# Three Loops on a Helical Surface: A Nanobody Against a Marinobacter DUF7673 Domain

## The two partners

The target is a DUF7673 domain-containing protein from Marinobacter; the sequence shown may be one domain of it. The binder is a nanobody, a single antibody domain that reads its target mainly through three loops, CDR1, CDR2 and CDR3. Residues are numbered sequentially along each chain, not by an antibody scheme.

Target sequence: MAARLAAQRMFIETELPVIRQRGQAALFRLLPVALSDTGQSSVVARFLLGLYNGKRFPMDMTELRRLDRALLVDCLAVLEMDHQPEMEIHLYVENGGTLFEELADRFQ

Starting nanobody: DVQLVESGGGLVQAGGSLRVSCAASGRTYLVNALGWFRQAPGKEREFVAAITTVKKDTYYADSVKGRFTISRDSAKNTVYLQMNSLKPEDTAVYYCAAIALKPDVIFSDESEYNYWGQGTQVTVSS

The two are predicted to dock like this:
Amino acid sequence: MAARLAAQRMFIETELPVIRQRGQAALFRLLPVALSDTGQSSVVARFLLGLYNGKRFPMDMTELRRLDRALLVDCLAVLEMDHQPEMEIHLYVENGGTLFEELADRFQ
Amino acid sequence: DVQLVESGGGLVQAGGSLRVSCAASGRTYLVNALGWFRQAPGKEREFVAAITTVKKDTYYADSVKGRFTISRDSAKNTVYLQMNSLKPEDTAVYYCAAIALKPDVIFSDESEYNYWGQGTQVTVSS
């Protein structure tokens, strides 16, 4: 019990900040892709929308197979960050609710 | 897809104050920071100040620290530069600029900025 709490505290102090930094950087790479018109844009957009509101935007996880490896790695980094989030995914961007609802409208 | 329009430039006496504004329009959620650069005649454009959109962290060139204050009104999508204790050396065209969503930004580096205004003239008389 005491050892388990100490290990959790160590994770929060050492690993979690790195996870959050990498996840935020990955999110900032993914958002422009989701807003563009490439063949991978829709997959990235649905992934991010799924984190924004999973009930409104269920994600077919097999779509991730269509991503280039760099985009997949970025999605995994965002997902790891969102496992213990500081805030909702859209709050990392000013007016992020507007951004994410624009993504939703584009994918009808 | 982001447009920046500066205003508030003019003529002011040394020791005086002036506030310049930058109104952002269009898809403003595409930017994570806004800043000010300035260019005096015959000189290279130089960094003045920047502010991030979410955390509102501020950055200043050494030459303006303590005299200039950058701030942001998120509701109006407007960035302000309050310039106090103005000197003739502050005379320049002041440009508003914005950084697109990207990681690992060096805020004083002009090449980081993706969107630019047309500039507003500030003239400080002795």
């Amino acid at each position: 019990m005491a050892a388990r709490l100490a290990a959790q505290r160590m994770f929060i102090e050492t690993e979690l900040p790195v996870i959050r930094q990498r996840g935020q950087a990955a999110l900032f790479r993914l958002l422009p892709v989701a807003l563009s018109d490439t063949g991978q844009s829709s997959v990235v957009a649905r992934f991010l929308l799924g984190l924004y509101n999973g009930k409104r935007f269920p994600m077919d996880m097999t779509e991730l197979r269509r991503l280039d490896r760099a985009l997949l790695v970025d999605c995994l980094a965002v997902l790891e960050m969102d496992h213990q989030p500081e805030m909702e995914i859209h709050l990392y961007v000013e007016n992020g609710g507007t951004l994410f609802e624009e993504l939703a409208d584009r994918f009808q | 897809d982001v447009q920046l329009v500066e205003s508030g430039g003019g003529l002011v006496q040394a020791g005086g104050s002036l506030r310049v504004s930058c109104a952002a329009s269009g898809r403003t959620y595409l930017v994570n920071a806004l800043g000010w650069f300035r260019q005096a005649p015959g000189k290279e454009r130089e960094f003045v100040a920047a502010i991030t959109t979410v955390k509102k962290d501020t950055y200043y060139a050494d030459s303006v620290k303590g005299r200039f204050t950058i701030s942001r009104d998120s509701a109006k999508n407007t960035v302000y530069l309050q310039m106090n204790s103005l000197k003739p050396e502050d005379t320049a065209v002041y440009y508003c600029a914005a950084i697109a969503l990207k990681p690992d930004v060096i805020f004083s580096d002009e090449s980081e900025y993706n969107y630019w205004g047309q500039g507003t003239q500030v003239t400080v008389s002795s």

Structures and outcomes alike are computed by a model that judges the interface; nothing here is measured.

## The site on the target

The site is mostly helical. One group of target residues, Gln21, Ala25, Phe28, Arg29, Leu31, Pro32 and Leu35, offers a largely greasy surface with a positive charge at Arg29. A second group runs from Leu91 and Tyr92 through a short loop, Val93, Glu94 and Asn95, to Thr98, Leu99 and Glu102.

In the starting model, binder Leu101 and Pro103 in CDR3 cover the first group: Leu101 rests against target Phe28 and Leu31, Pro103 against Ala25 and Arg29. CDR1 and CDR2 address the second group. Binder Tyr29 lies on target Thr98 and Leu99 and hydrogen-bonds to Glu102, which also forms a salt bridge with binder Arg27. Binder Thr53 and Val54 sit against the Glu94 loop, while framework residues Arg72 and Ser74 reach Glu94 through a salt bridge and a hydrogen bond.

Each mutant below is compared with the parent, the best design up to that point.

## CDR1 beside the second helix

The first mutant carries Leu30→Pro, in CDR1. It is predicted to bind more weakly than the parent, which stays as it is. Leu30 makes only marginal contact with target Leu35. Pro30 actually gains contact, touching Leu35 and Leu99, but neighboring Tyr29 loses Thr98, Leu99 and its hydrogen bond to Glu102. Proline restricts the backbone, so the likely cost is a disturbed Tyr29.

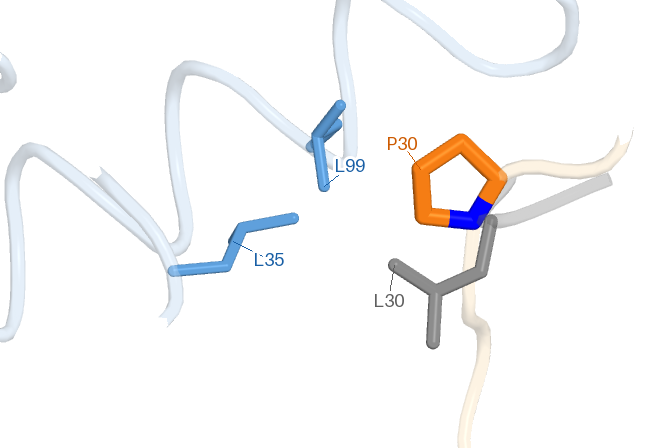
Close-up of Leu30→Pro, with the old side chain gray, the new one orange and target residues Leu35 and Leu99 blue. Throughout, dashed lines are the polar contacts of just the one model drawn; a bond that most other predictions lack is treated as absent in the text.

## The tip of CDR3

The next mutant carries Leu101→Arg, in CDR3. The modelled interaction gets much weaker, and the parent is kept. In the parent, Leu101 lies against target Phe28 and Leu31, a greasy side chain on a greasy patch. The model does not settle on a reliable placement for the mutant, so its new contacts cannot be read. A plausible reason for the loss is that arginine brings a positive charge to a surface better suited to an oily group.

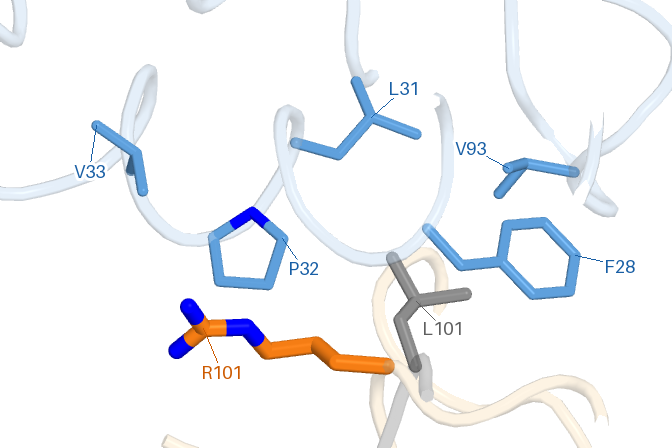
Close-up of Leu101→Arg laid onto the earlier design's pose, with target residues Phe28, Leu31, Pro32, Val33 and Val93.

One position earlier in CDR3, a mutant carries Ala100→Gly. It is predicted to bind more tightly, and it becomes the new parent. Neither Ala100 nor Gly100 has a lasting contact with the target, and the one recorded change is a loss: binder Leu101 no longer touches target Phe28. The contacts therefore do not explain the gain. Glycine is smaller and more flexible than alanine, which may let the loop settle differently, but that is only a possibility.

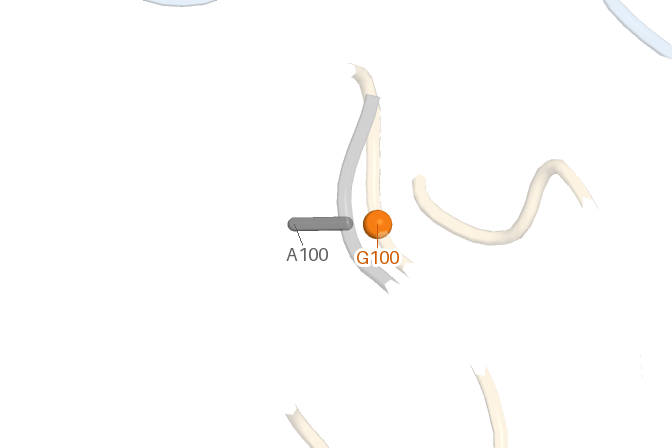
Close-up of Ala100→Gly, where no target residue is close enough to be drawn.

## CDR1 and CDR3 around Phe28

The following mutant carries Val31→Ile + Asn32→Arg, neighbors in CDR1. Together they are predicted to strengthen binding, and both edits pass into the parent. Residue 31 has no steady target contact before or after. Residue 32 rests on target Phe28 both as asparagine and as arginine. Elsewhere, Leu101 returns to Phe28 but leaves target Val93, and binder Ser74 gives up its hydrogen bond to Glu94. With mixed changes and two edits at once, the gain cannot be assigned to either.

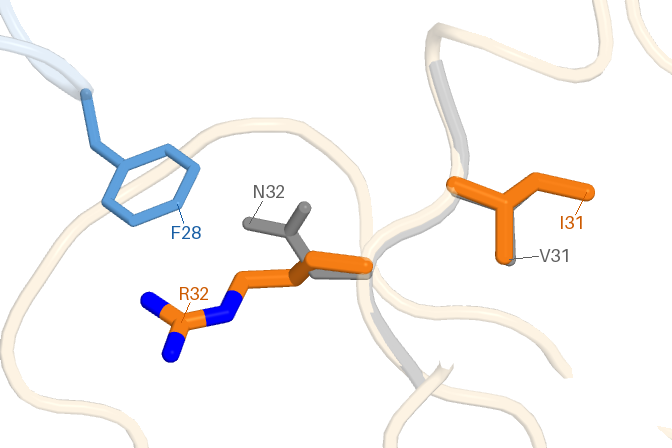
Close-up of Val31→Ile + Asn32→Arg, with target residue Phe28.

Another mutant pairs Tyr29→Pro in CDR1 with Pro103→Lys in CDR3. The pair is computed to be strongly unfavorable, and the parent stays. Tyr29 now touches target Asn95, Thr98 and Leu99 and hydrogen-bonds to Glu102, while Pro103 covers Ala25, Phe28 and Arg29. The mutant has no dependable modelled pose. Proline cannot replace tyrosine's aromatic ring or its hydroxyl, and lysine would bring positive charge close to target Arg29. Either could plausibly hurt; the pair does not say which matters more.

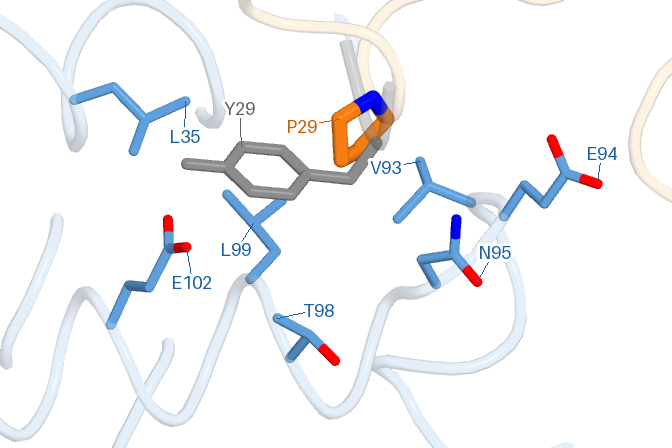
Close-up of Tyr29→Pro, with target residues Leu35, Val93, Glu94, Asn95, Thr98, Leu99 and Glu102.

The same two loops change in the mutant Thr28→Arg + Leu101→Ala. It is predicted to bind far more weakly, so the parent is retained. Thr28 in CDR1 only grazes target Asn95, and Arg28 finds no steady partner. Leu101 in CDR3 covers target Phe28, Leu31 and Pro32, whereas the shorter Ala101 keeps only Phe28. The whole pose shifts: Tyr29 moves onto Leu31, losing Asn95, Thr98 and the Glu102 hydrogen bond, while Leu30 reaches Pro32 and Ser74 regains its hydrogen bond to Glu94. Lost greasy contact at position 101 probably contributes, though the effects of the two edits remain entangled.

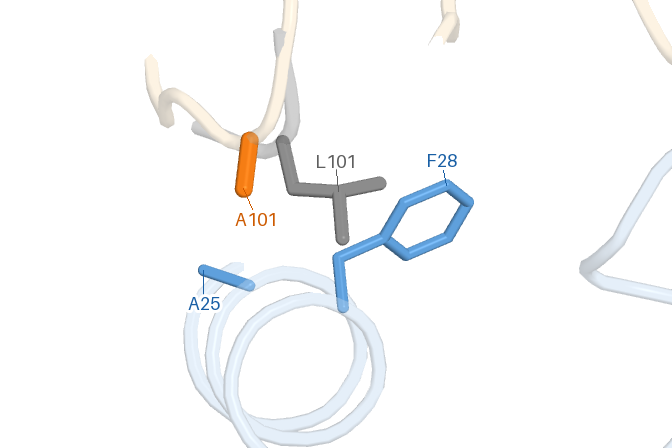
Close-up of Leu101→Ala, with the old binder laid onto the new pose and target residues Ala25 and Phe28.

## CDR2 at the Glu94 loop

The next mutant joins Leu30→Met in CDR1 with Thr53→Tyr in CDR2. The modelled interaction becomes much weaker, and the parent is unchanged. Little moves in the contacts. Met30 has the same slight touch on target Leu35 as leucine, and Tyr53 still sits against target Glu94 as threonine does. The recorded loss is Tyr29's contact with target Asn95. That seems small for so large a drop, so the contacts leave it mostly unexplained, and neither edit can be singled out.

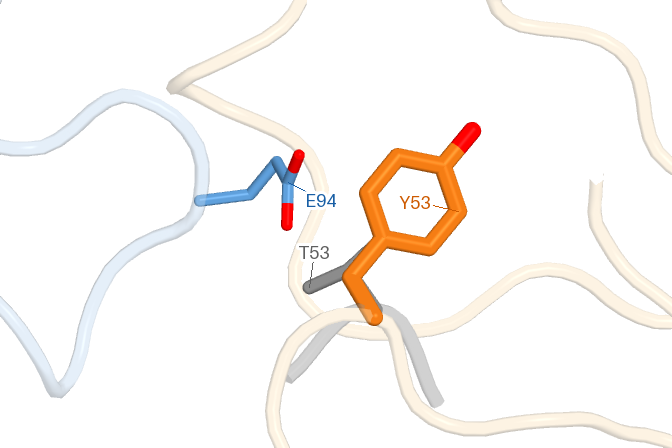
Close-up of Thr53→Tyr, with target residue Glu94.

Position 53 changes again in Thr53→His + Leu101→Met, spanning CDR2 and CDR3. This mutant, too, is predicted to bind far more weakly, and the parent holds. Thr53 rests against target Glu94, and Leu101 against Phe28, Leu31 and Pro32; the model offers no trustworthy arrangement for their replacements. Methionine is also greasy but differs in shape from leucine, so a poorer fit is possible. Histidine's share in the loss is unknown.

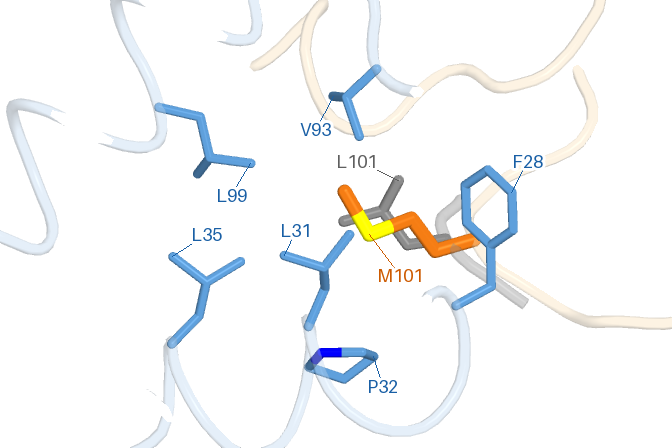
Close-up of Leu101→Met, with target residues Phe28, Leu31, Pro32, Leu35, Val93 and Leu99.

## The length of CDR3

Further along CDR3, a mutant carries Pro103→Gln alone. It is computed to be strongly unfavorable, and the parent remains. Pro103 is compact and nonpolar and touches target Ala25, Phe28 and Arg29. No reliable pose emerges with Gln103, so the fate of those contacts is unclear. Because this edit stands alone, the loss belongs to position 103. A likely reason is that a longer, polar side chain is a poor substitute on this patch.

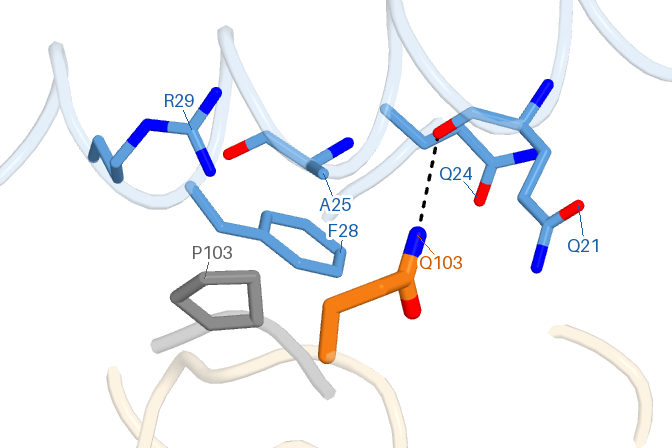
Close-up of Pro103→Gln, with target residues Gln21, Gln24, Ala25, Phe28 and Arg29.

The next mutant carries Lys102→Leu + Ser111→Asp, both in CDR3. Binding is predicted to weaken greatly, and the parent is kept. Lys102 has only a glancing contact with target Phe28, and Ser111 has no steady contact at all. Neither replacement is placed with confidence. The parent's contacts give no good reason for a loss of this size, and the pair does not show which edit is responsible.

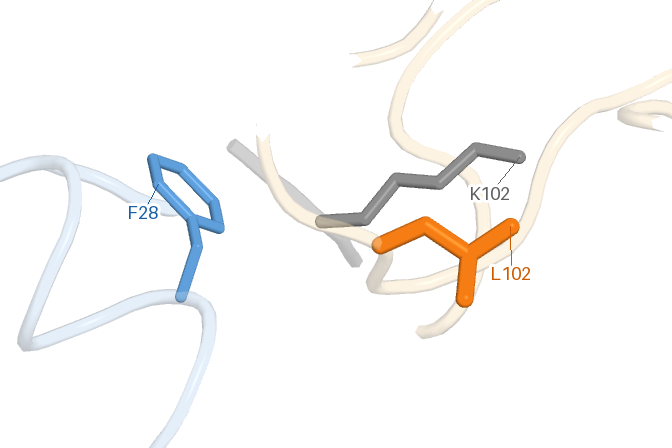
Close-up of Lys102→Leu, with target residue Phe28.

## Around the rim: all three loops

In CDR1, a mutant carries Thr28→His. The modelled interaction gets much weaker, and the parent stands. Thr28 is a small side chain lightly touching target Asn95, and the model gives no firm position for His28. Since this is a single edit, position 28 is evidently more sensitive than its slight contact suggests. The larger aromatic ring may not fit where threonine does.

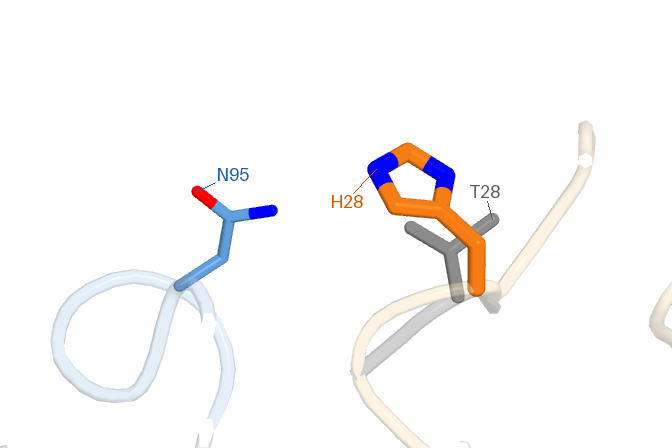
Close-up of Thr28→His, with target residue Asn95.

Also in CDR1, a mutant carries Arg32→Thr. Predicted binding is essentially unchanged, and the parent keeps Arg32. Thr32 still rests on target Phe28. Around it, binder Leu101 and Pro103 lose their contacts with Phe28, while Ser74 regains its hydrogen bond to Glu94. These gains and losses may offset one another. The long, charged arginine does not appear essential here.

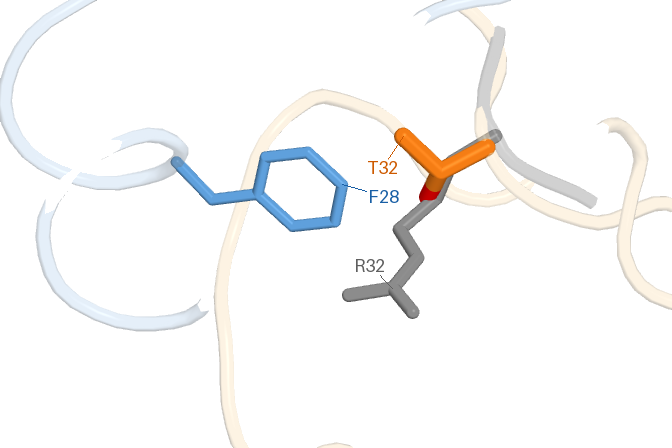
Close-up of Arg32→Thr, with target residue Phe28.

A mutant with Thr53→Tyr + Leu101→Met changes CDR2 and CDR3 together. It is predicted to bind far more weakly, and the parent is unaltered. The edits disturb Thr53's place against target Glu94 and Leu101's place on Phe28, Leu31 and Pro32, and no convincing pose replaces them. As before, methionine may fit this patch less well than leucine, but the partner edit prevents a firm conclusion.

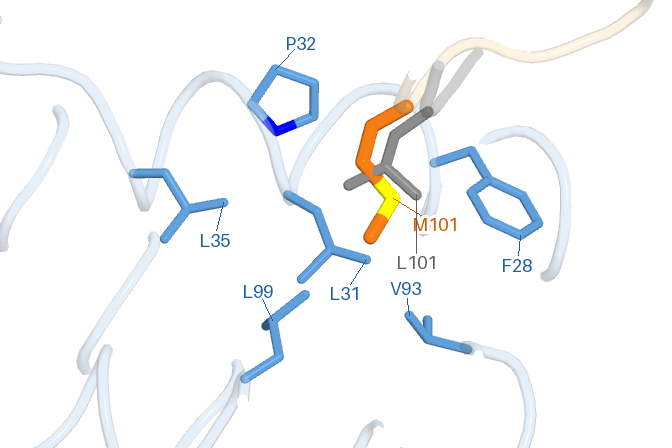
Close-up of Leu101→Met, with target residues Phe28, Leu31, Pro32, Leu35, Val93 and Leu99.

Back at position 32, a mutant carries Arg32→Gln. It is predicted to bind more tightly and becomes the new parent. Gln32 keeps the contact with target Phe28, and the only listed change is that binder Pro103 no longer touches Phe28. Glutamine is polar but uncharged. Losing the charge cannot be the whole explanation, because Arg32→Thr loses it too without a gain. The contacts leave the improvement unexplained.

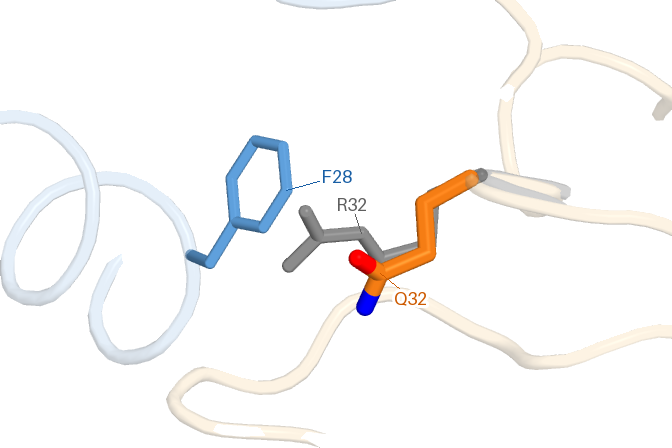
Close-up of Arg32→Gln, with target residue Phe28.

In CDR2, a mutant carries Val54→Ile. It is computed to be unfavorable, and the parent stays. Val54 touches target Val93 and Glu94; Ile54 touches Tyr92 and Val93 instead. Binder Arg27 also gains a salt bridge with target Glu102, yet this does not rescue the mutant. Isoleucine is just one carbon larger than valine, so the spot may have little room to spare.

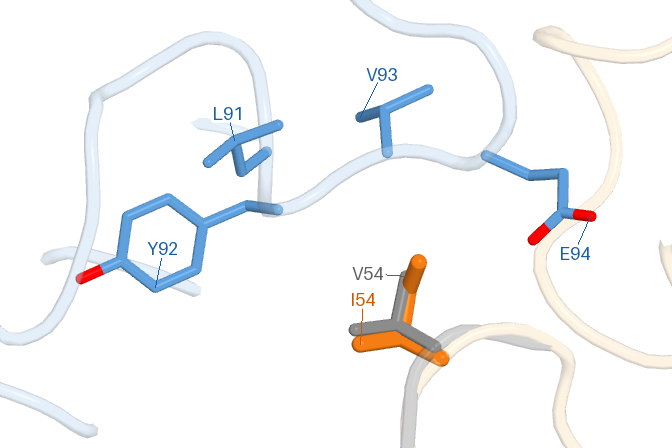
Close-up of Val54→Ile, with target residues Leu91, Tyr92, Val93 and Glu94.

A mutant with Gln32→Ser returns to CDR1. Its predicted binding is about level with the parent's, so Gln32 is retained. Ser32 is smaller but still contacts target Phe28, and no other contact change is recorded. This position appears to accept polar side chains of several sizes.

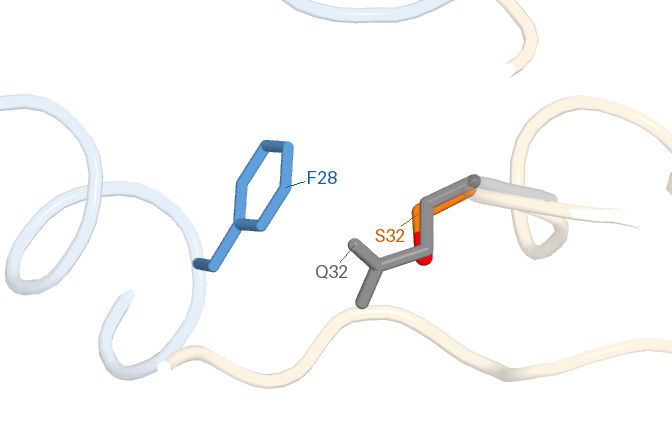
Close-up of Gln32→Ser, with target residue Phe28.

Toward the end of CDR3, a mutant carries Asn114→Asp. It makes no appreciable difference to predicted binding, and the parent keeps Asn114. Neither side chain has a steady contact with the target, which fits an edit that adds a negative charge with little effect.

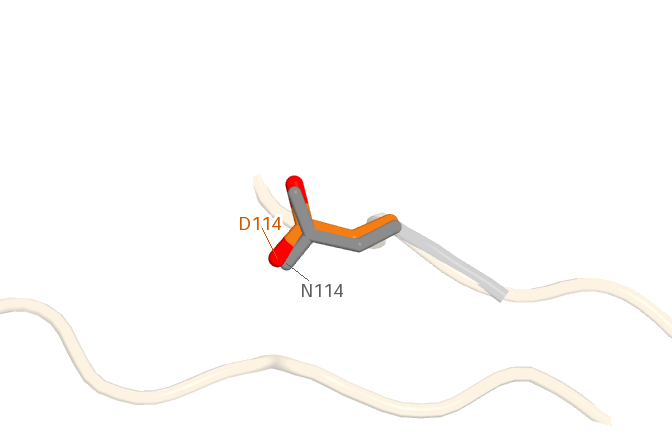
Close-up of Asn114→Asp, where no target residue is close enough to be drawn.

## The assembled interface

The best design is the parent carrying Ala100→Gly, Val31→Ile and Asn32→Gln relative to the start. It is predicted to bind far more tightly than the starting nanobody, with moderate confidence in the modelled interface.

Final nanobody: DVQLVESGGGLVQAGGSLRVSCAASGRTYLIQALGWFRQAPGKEREFVAAITTVKKDTYYADSVKGRFTISRDSAKNTVYLQMNSLKPEDTAVYYCAAIGLKPDVIFSDESEYNYWGQGTQVTVSS

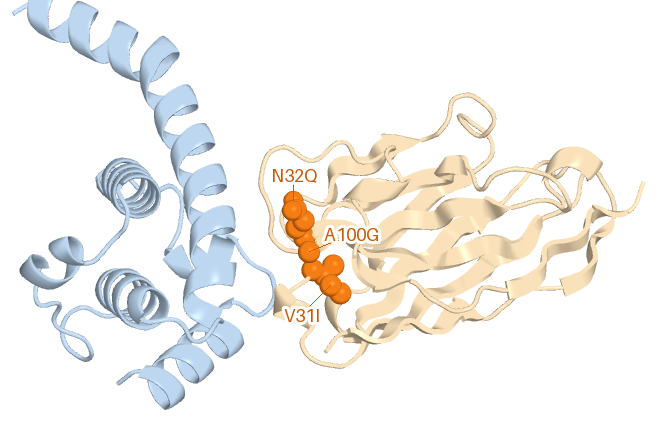
The whole final complex, with the target pale blue, the binder pale orange and the side chains that differ from the start shown as orange spheres.

## What this target wants from a binder

The predictions favor a greasy CDR3 contact on the first helical group. Leucine at binder position 101 covers target Phe28, Leu31 and Pro32. Arginine there is strongly unfavorable on its own; alanine and methionine appear only in losing pairs, so their individual costs are uncertain. Proline at 103 suits target Ala25 and Arg29. Glutamine alone is a poor replacement, and lysine fares badly alongside another edit. Glycine at 100 helps without a contact that explains why.

On the second group, the predictions favor keeping Tyr29, which combines an aromatic surface for target Asn95, Thr98 and Leu99 with a hydrogen bond to Glu102. It was replaced only within a pair, but Leu30→Pro, which costs Tyr29 its contacts, also weakens predicted binding. Small Thr28 is worth keeping: histidine alone is strongly unfavorable, and arginine also loses in a pair. At position 32, any of several polar residues can rest on target Phe28, with glutamine the predicted choice.

Around target Glu94, valine at 54 is preferred to isoleucine, and threonine at 53 is the cautious choice, since tyrosine and histidine were tried there only in combination. Arg72 offers a fitting positive charge to Glu94, though it was never varied. Overall, the predictions advise against placing charged or polar side chains at positions 101 and 103, adding bulk at 28 or 54, or introducing proline near Tyr29.